# Reviewing a minibinder against Gar1

The binder covered a stretch of β-sheet and neighbouring loops, with both hydrophobic and charged side chains, on the H/ACA RNA-protein complex protein Gar1 from Methanothermococcus.

Target sequence: MKKVKLLHNLPNGRIIGRTNYQPKINTPIFLDSFGKKRLGKIYDIFGPLDRPYLNIIPASSALRDKALEKGEAFILQKGKKTKGKRKGSPRRK

Starting 88-residue binder: MKLIISKKIFKKLKEIAKDNPEIKLSLIPNGIYYVRIIDKKESKRVIKKLAKAVEKFLKKYGDKKLSDDERAALRAILEELKEFLAEQ

Predicted complex (target, then binder):
């Protein structure tokens, strides 16, 4: 899981955060580093390539408030795991 | 100078900069979006003009012509333009 620093919220309830990597739009974002408690999803990304800002849609205002109190959230970033499909590896076969 | 932005925000930047023909913006397609500014010497002056245009637009029309999401993105872009100028 990769960390996102949470900065503040917008009047429409969206959360502004910041990262040092480029997550994909619509990626789920979580309150915890284990991915157990979903906060919401990434709506948009903008700013410098190496330190972009994120617009985050929270699933609820309660989750938003909790996230902002913690000051951080987490996403799963897998940009390098797509090495093509492994073949012929079903266990029960 | 290179920024990541959505196509929607890029269109807003072009609208904001339309009266400044020196400001040349290009968007690199394929899911990574950039604003490209002309060479270093001209880029500093052009970046200053873009920052002033964005700042003026936000002050005059920010509550009237922009969604909360658009306003936040443009304010963040303006901050990055100002930070770039301060580093130079």
């Amino acid at each position: 899981m990769k960390k996102v620093k949470l900065l503040h919220n917008l009047p429409n309830g969206r959360i502004i955060g910041r990262t040092n990597y480029q997550p994909k739009i619509n990626t789920p974002i979580f309150l915890d580093s284990f991915g157990k408690k979903r906060l919401g999803k990434i709506y948009d990304i903008f700013g410098p390539l190496d330190r972009p800002y994120l617009n985050i849609i929270p699933a609820s205002s309660a989750l938003r408030d909790k996230a902002l109190e913690k000051g951080e959230a987490f996403i799963l970033q897998k940009g390098k795991k797509t090495k093509g499909k492994r073949k012929g590896s079903p266990r029960r076969k | 100078m290179k920024l990541i932005i959505s196509k929607k925000i890029f269109k807003k930047l072009k609208e904001i900069a339309k009266d400044n023909p020196e400001i040349k913006l290009s968007l690199i397609p394929n899911g990574i979006y950039y604003v490209r500014i002309i060479d270093k010497k001209e880029s500093k002056r052009v970046i200053k003009k873009l920052a002033k245009a964005v700042e003026k637009f936000l002050k005059k029309y920010g509550d009237k012509k922009l969604s909360d999401d658009e306003r936040a993105a443009l304010r963040a872009i303006l901050e990055e333009l100002k930070e770039f100028l301060a580093e130079q």

In the starting model, the binder's first strand ran alongside the target's Ile45 to Leu49, while its third helix lay across the sheet. All structures were predicted, and effects on binding were computed from them rather than measured.

## Step 1: K2Y

Computationally, the binder carrying K2Y bound comparably to the starting design, which remained the lead. Lysine and tyrosine at this first-strand position both rested against the target's Leu49, so the ring apparently added little.

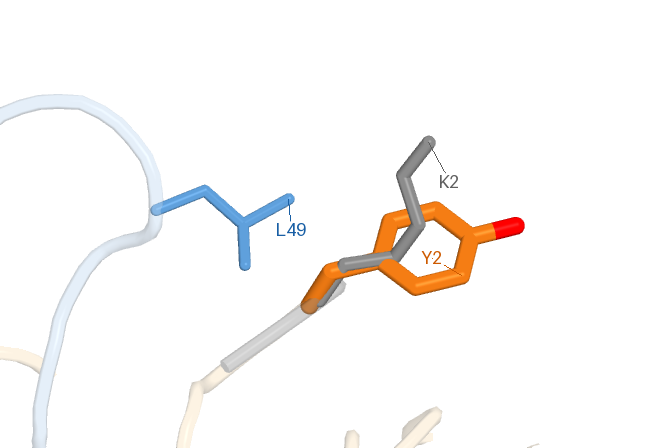
K2Y beside Leu49, with the old side chain gray, the new one orange and target residues blue. The close-ups each come from a single predicted structure, whose polar contacts are dashed; the discussion ignores those that don't recur across predictions.

## Step 2: L3K

L3K was evaluated for its effect on binding, and the prediction was strongly unfavorable. The binder's Leu3, in the first strand, had lain against the target's Gly47. Lysine gave no reliable pose, possibly because a charge suited this close backbone approach poorly.

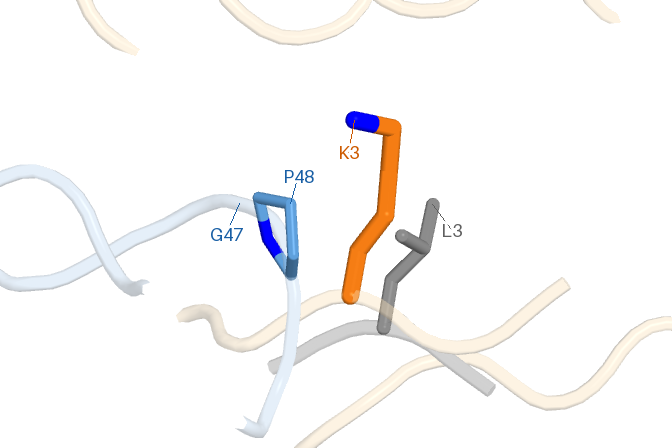
L3K near the target's Gly47 and Pro48.

## Step 3: I5V and Y33L

In the models, the I5V/Y33L variant seemed to bind more strongly and became the current lead. Binder loop residue 5 went from grazing the target's Ile45 and Phe46 to grazing only Ile45. Third-strand residue 33 made no consistent target contact in either form. The contacts did not explain the gain, and neither mutation was tested alone.

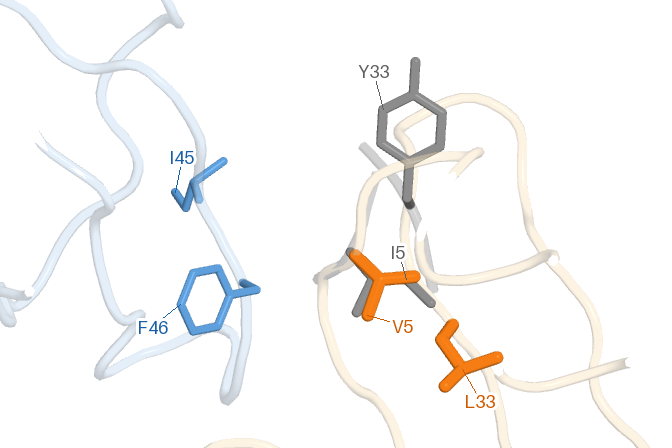
I5V and Y33L, with the target's Ile45 and Phe46.

## Step 4: S6N

One would expect the S6N variant to bind more tightly than the current lead, and it was carried forward. Serine in this binder loop had only brushed the target's Asp44 and Ile45. Asparagine hydrogen-bonded to Asp44, probably thanks to its longer reach, although the binder's Lys2 loosened its contact with the target's Leu49.

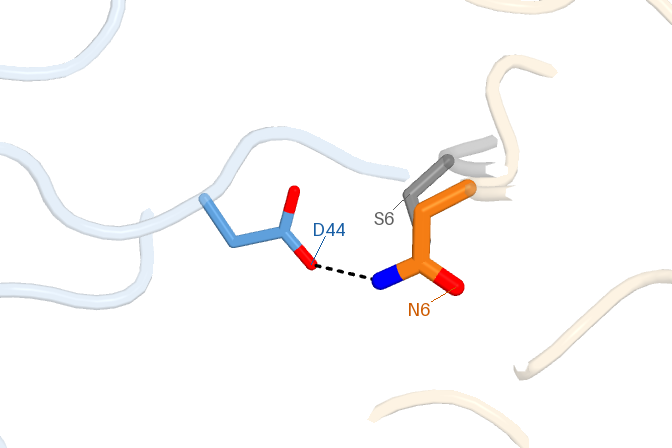
S6N beside the target's Asp44.

## Step 5: L3F and K49D

For L3F with K49D, the computed binding verdict was unfavorable. Phenylalanine traded leucine's packing against the target's Gly47 for glancing contacts with Gly47, Pro48 and Leu49. Binder residue 49, in the second helix, had no lasting target contact either way. The binder's Lys2 regained the target's Leu49, but its Glu80 lost packing with the target's Tyr53. Neither mutation could be blamed individually.

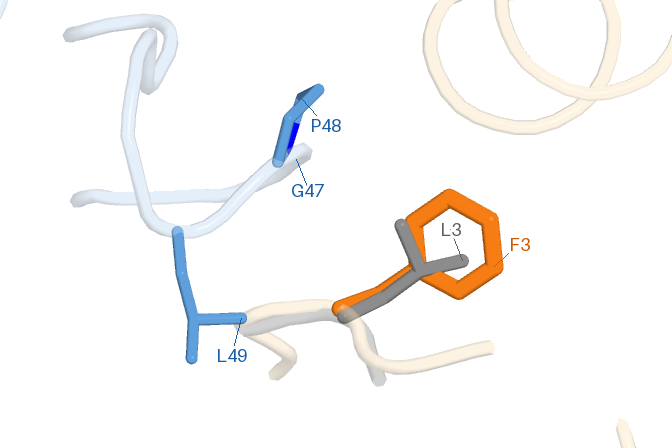
L3F with the target's Gly47, Pro48 and Leu49.

## Step 6: E80D

E80D was predicted to reduce affinity greatly compared with the current lead. The binder's Glu80, in the third helix, had formed a salt bridge with the target's Arg18, nestled against Pro48 and Tyr53, and hydrogen-bonded to Tyr53. Aspartate, one carbon shorter, kept Arg18 and Pro48 but lost Tyr53 in this model.

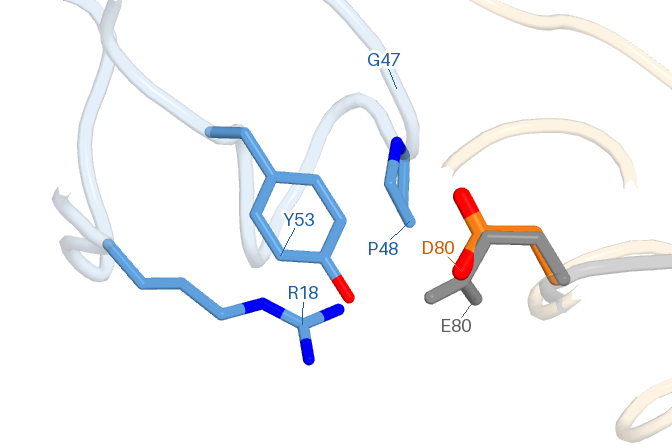
E80D among the target's Arg18, Gly47, Pro48 and Tyr53.

## Step 7: E79H

Computationally, the binder carrying E79H bound better than the current lead and replaced it. Glutamate at this third-helix position had made no regular target contact, whereas histidine lightly touched the target's Tyr53. The binder's Leu3 also gained contact with the target's Pro48. These small additions may have improved the fit.

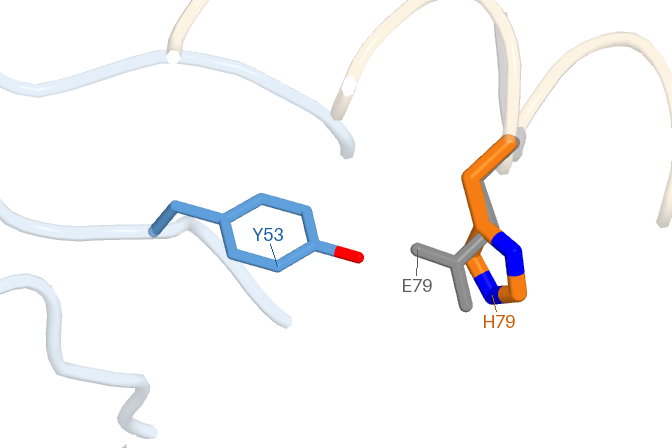
E79H near the target's Tyr53.

## Step 8: E80D

E80D was evaluated on the lead now containing His79, and the prediction was strongly unfavorable. This time aspartate retained all of glutamate's interactions with the target's Arg18, Pro48 and Tyr53. Losing Tyr53 therefore could not be the general explanation; the shorter side chain may have made the same contacts with poorer geometry.

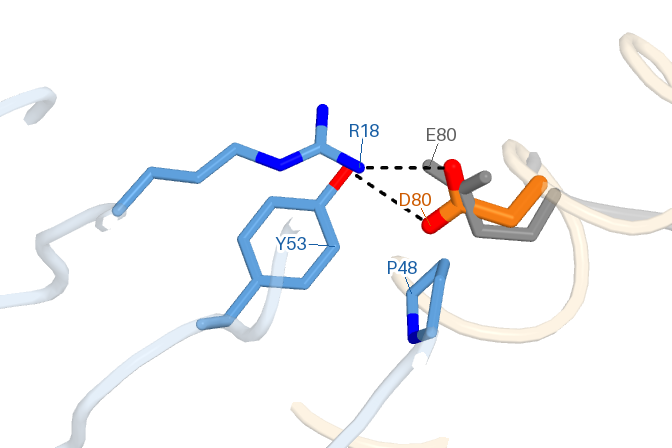
E80D with the target's Arg18, Pro48 and Tyr53.

## Step 9: K2L and E80D

The K2L/E80D variant appeared, in prediction, to bind far less strongly than the current lead. Leucine firmed up lysine's marginal contact with the target's Leu49, and the binder's Asp80 kept glutamate's partners. E80D alone had done similar damage, so leucine offered no evident rescue.

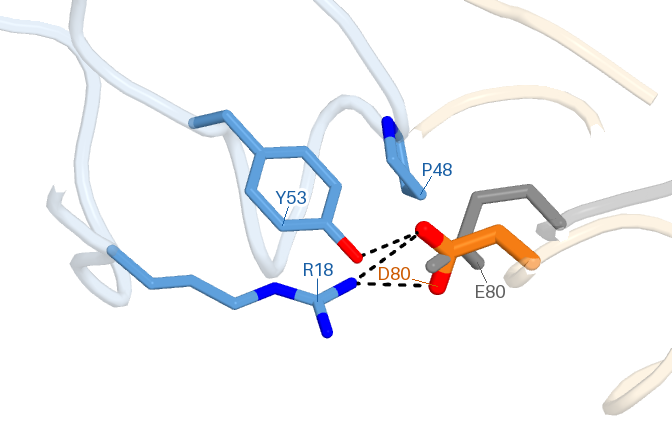
E80D facing the target's Arg18, Pro48 and Tyr53.

## Step 10: E80I

One would expect the E80I variant to bind more weakly than the current lead. Isoleucine preserved packing with the target's Pro48 and Tyr53 but could form neither the salt bridge nor the hydrogen bond. The binder's Leu3 also lost the target's Pro48. Hydrophobic contact alone apparently fell short, though the penalty was smaller than for aspartate.

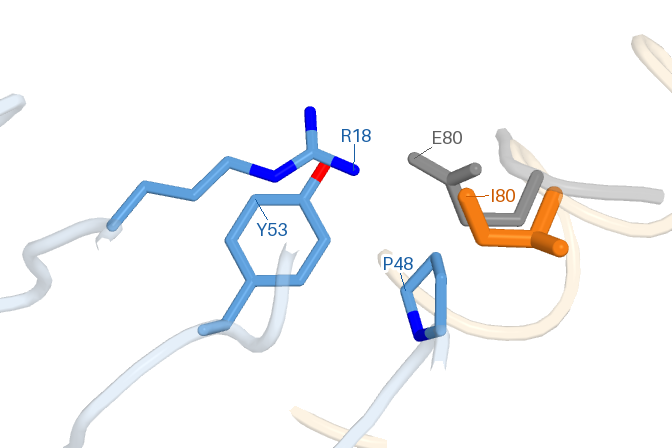
E80I with the target's Arg18, Pro48 and Tyr53.

## Step 11: D69F

For D69F, the computed binding verdict was strongly unfavorable. The binder's Asp69, in the third helix, had hydrogen-bonded to the target's Asn12 and Asn55 and formed a salt bridge with Arg14. Phenylalanine instead lay against the target's Leu10, Asp44, Phe46 and Asn55, which presumably could not repay the loss of that polar network.

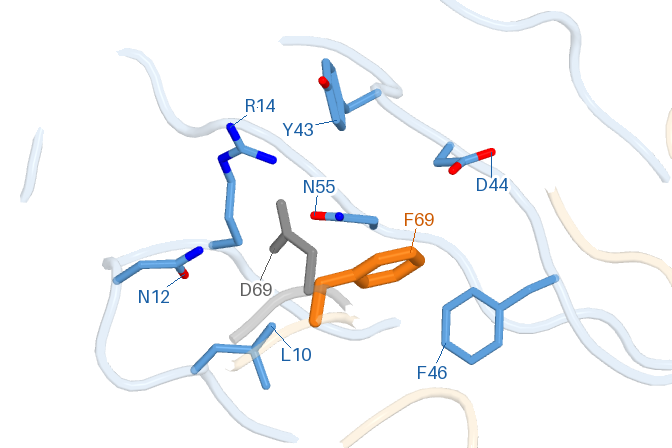
D69F among the target's Leu10, Asn12, Arg14, Asp44, Phe46 and Asn55.

## Step 12: L3F and K11R

L3F with K11R was predicted to preserve affinity, and the current lead stayed. Phenylalanine kept leucine's contact with the target's Gly47 but dropped Pro48. Binder residue 11, in the first helix, never consistently met the target. The ring seemed tolerable here, hinting that K49D contributed in step 5, although the lead had since changed.

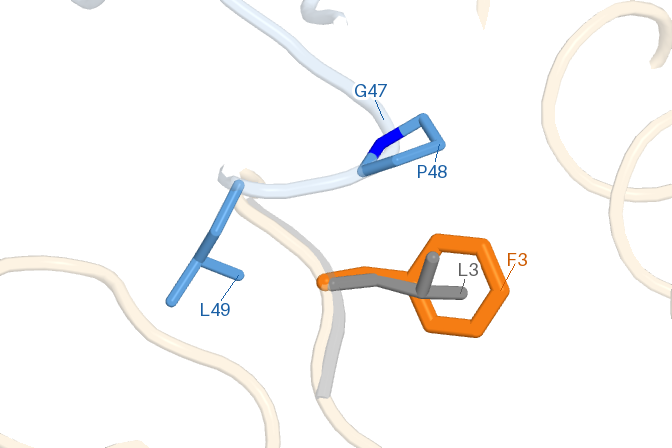
L3F near the target's Gly47, Pro48 and Leu49.

## Step 13: A76G and E80D

Computationally, the binder carrying A76G and E80D bound worse than the current lead. Alanine in the third helix had sat against the target's Phe46 and Tyr53; glycine replaced that packing with a backbone hydrogen bond to Tyr53. The binder's Asp80 kept glutamate's contacts, and its Lys2 gained a backbone hydrogen bond with the target's Leu49. The loss was milder than with E80D alone, perhaps because removing the methyl group let the helix settle differently.

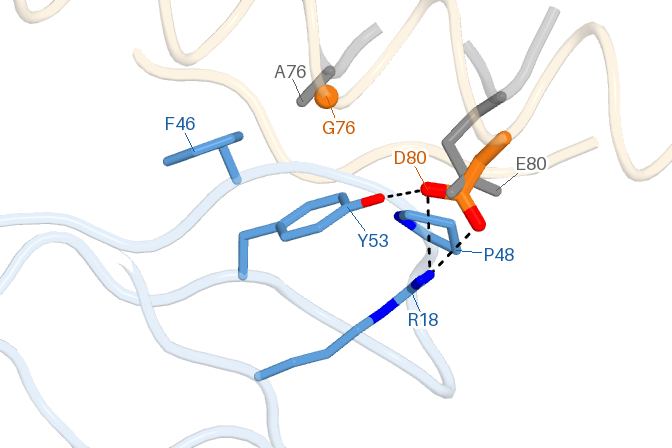
A76G and E80D with the target's Arg18, Phe46, Pro48 and Tyr53.

## Step 14: D68K

D68K was evaluated against the current lead, and the predicted effect on binding was unfavorable. Both residues at this third-helix position touched the target's Pro11 and Asn12, but only aspartate hydrogen-bonded to Asn12's backbone. Losing that bond, while adding positive charge against a basic target, plausibly explained the decline.

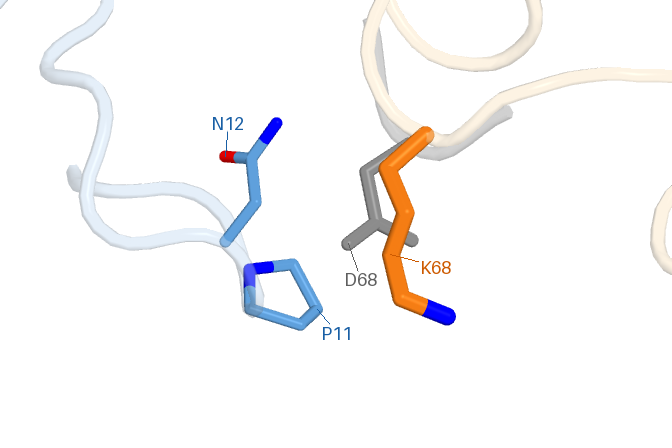
D68K beside the target's Pro11 and Asn12.

## Step 15: I4T and D68L

The modelled I4T/D68L variant seemed to bind much less strongly than the current lead. The binder's Ile4, in the first strand, had nestled among the target's Gln22, Ile45, Phe46 and Leu49. Threonine kept Ile45 and the backbone hydrogen bond to Gly47, and hydrogen-bonded to Gln22, but lost Phe46 and Leu49. The binder's Leu68 still touched the target's Pro11 and Asn12 but lacked aspartate's hydrogen bond. Either loss could have contributed.

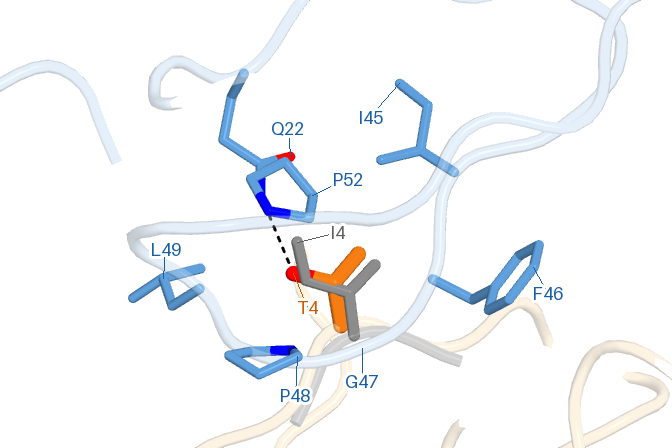
I4T with the target's Gln22, Ile45, Phe46, Gly47 and Leu49.

## Step 16: E80Q

One would expect the E80Q variant to bind far more weakly than the current lead. Glutamine kept the contacts with the target's Pro48 and Tyr53, but the Arg18 salt bridge became a hydrogen bond, and the binder's Leu3 lost the target's Pro48. Since glutamine matches glutamate's length, charge probably mattered. The contacts did not explain why isoleucine had suffered less.

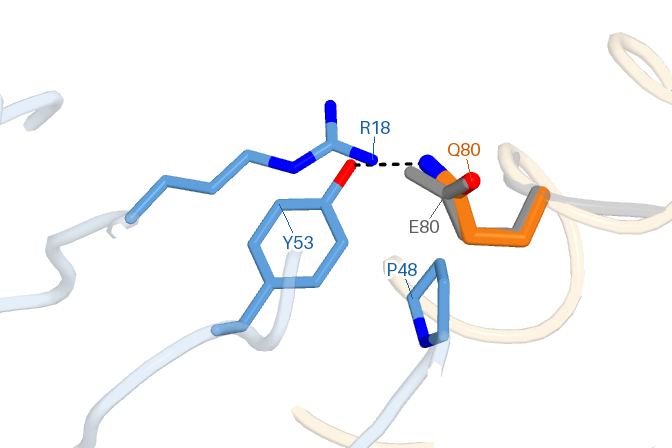
E80Q with the target's Arg18, Pro48 and Tyr53, the old binder laid onto the new pose.

## Step 17: D69K and A76S

For D69K with A76S, the computed binding verdict was strongly unfavorable, and no dependable pose emerged. Lysine put a positive charge where aspartate had paired with the target's Arg14, while serine added a hydroxyl where alanine had met the target's Phe46 and Tyr53. Repulsion was plausible, but the two effects were not separated.

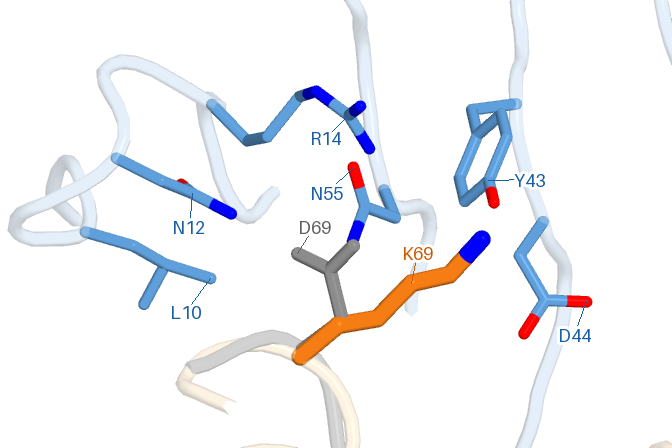
D69K laid onto the earlier design's pose, near the target's Asn12, Arg14 and Asn55.

## The resulting design and the target's preferences

The best design was the lead from step 7, carrying I5V, S6N, Y33L and E79H. It was predicted to bind far better than the starting design, with a confidently modelled interface.

Final sequence: MKLIVNKKIFKKLKEIAKDNPEIKLSLIPNGILYVRIIDKKESKRVIKKLAKAVEKFLKKYGDKKLSDDERAALRAILHELKEFLAEQ

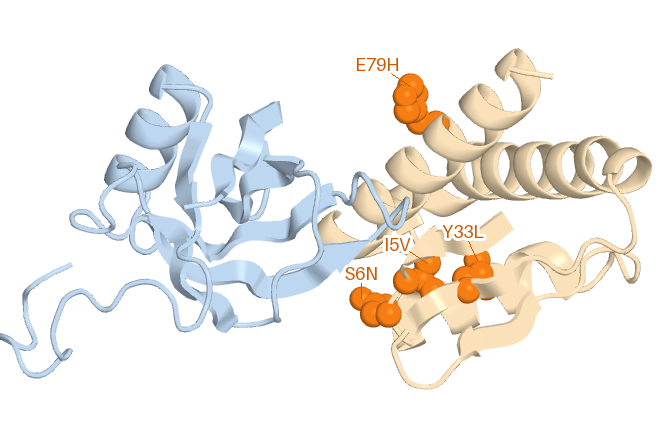
The final complex, with the target pale blue, the binder pale orange and side chains that differ from the start as orange spheres.

The predictions favored two acidic anchors on the binder's third helix: Asp69 for the target's Asn12, Arg14 and Asn55, and Glu80 for its Arg18, Pro48 and Tyr53. Every tested replacement at binder position 80, whether shorter, neutral or hydrophobic, fared worse, as did variants with an aromatic or basic residue at 69. Aspartate was also preferred at binder position 68, against the backbone of the target's Asn12. The binder's alanines 72, 73 and 76 covered the target's Leu10, Phe46 and Tyr53, though none was varied alone.

On the binder's first strand, the predictions favored keeping hydrophobic residues at 3 and 4, retaining the backbone pairing with the target's Gly47, and avoiding lysine at 3. The binder's Ile32 supplied further contact with the target's Leu49. At the margins, the models rewarded asparagine at binder position 6, facing the target's Asp44, and histidine at 79, beside its Tyr53.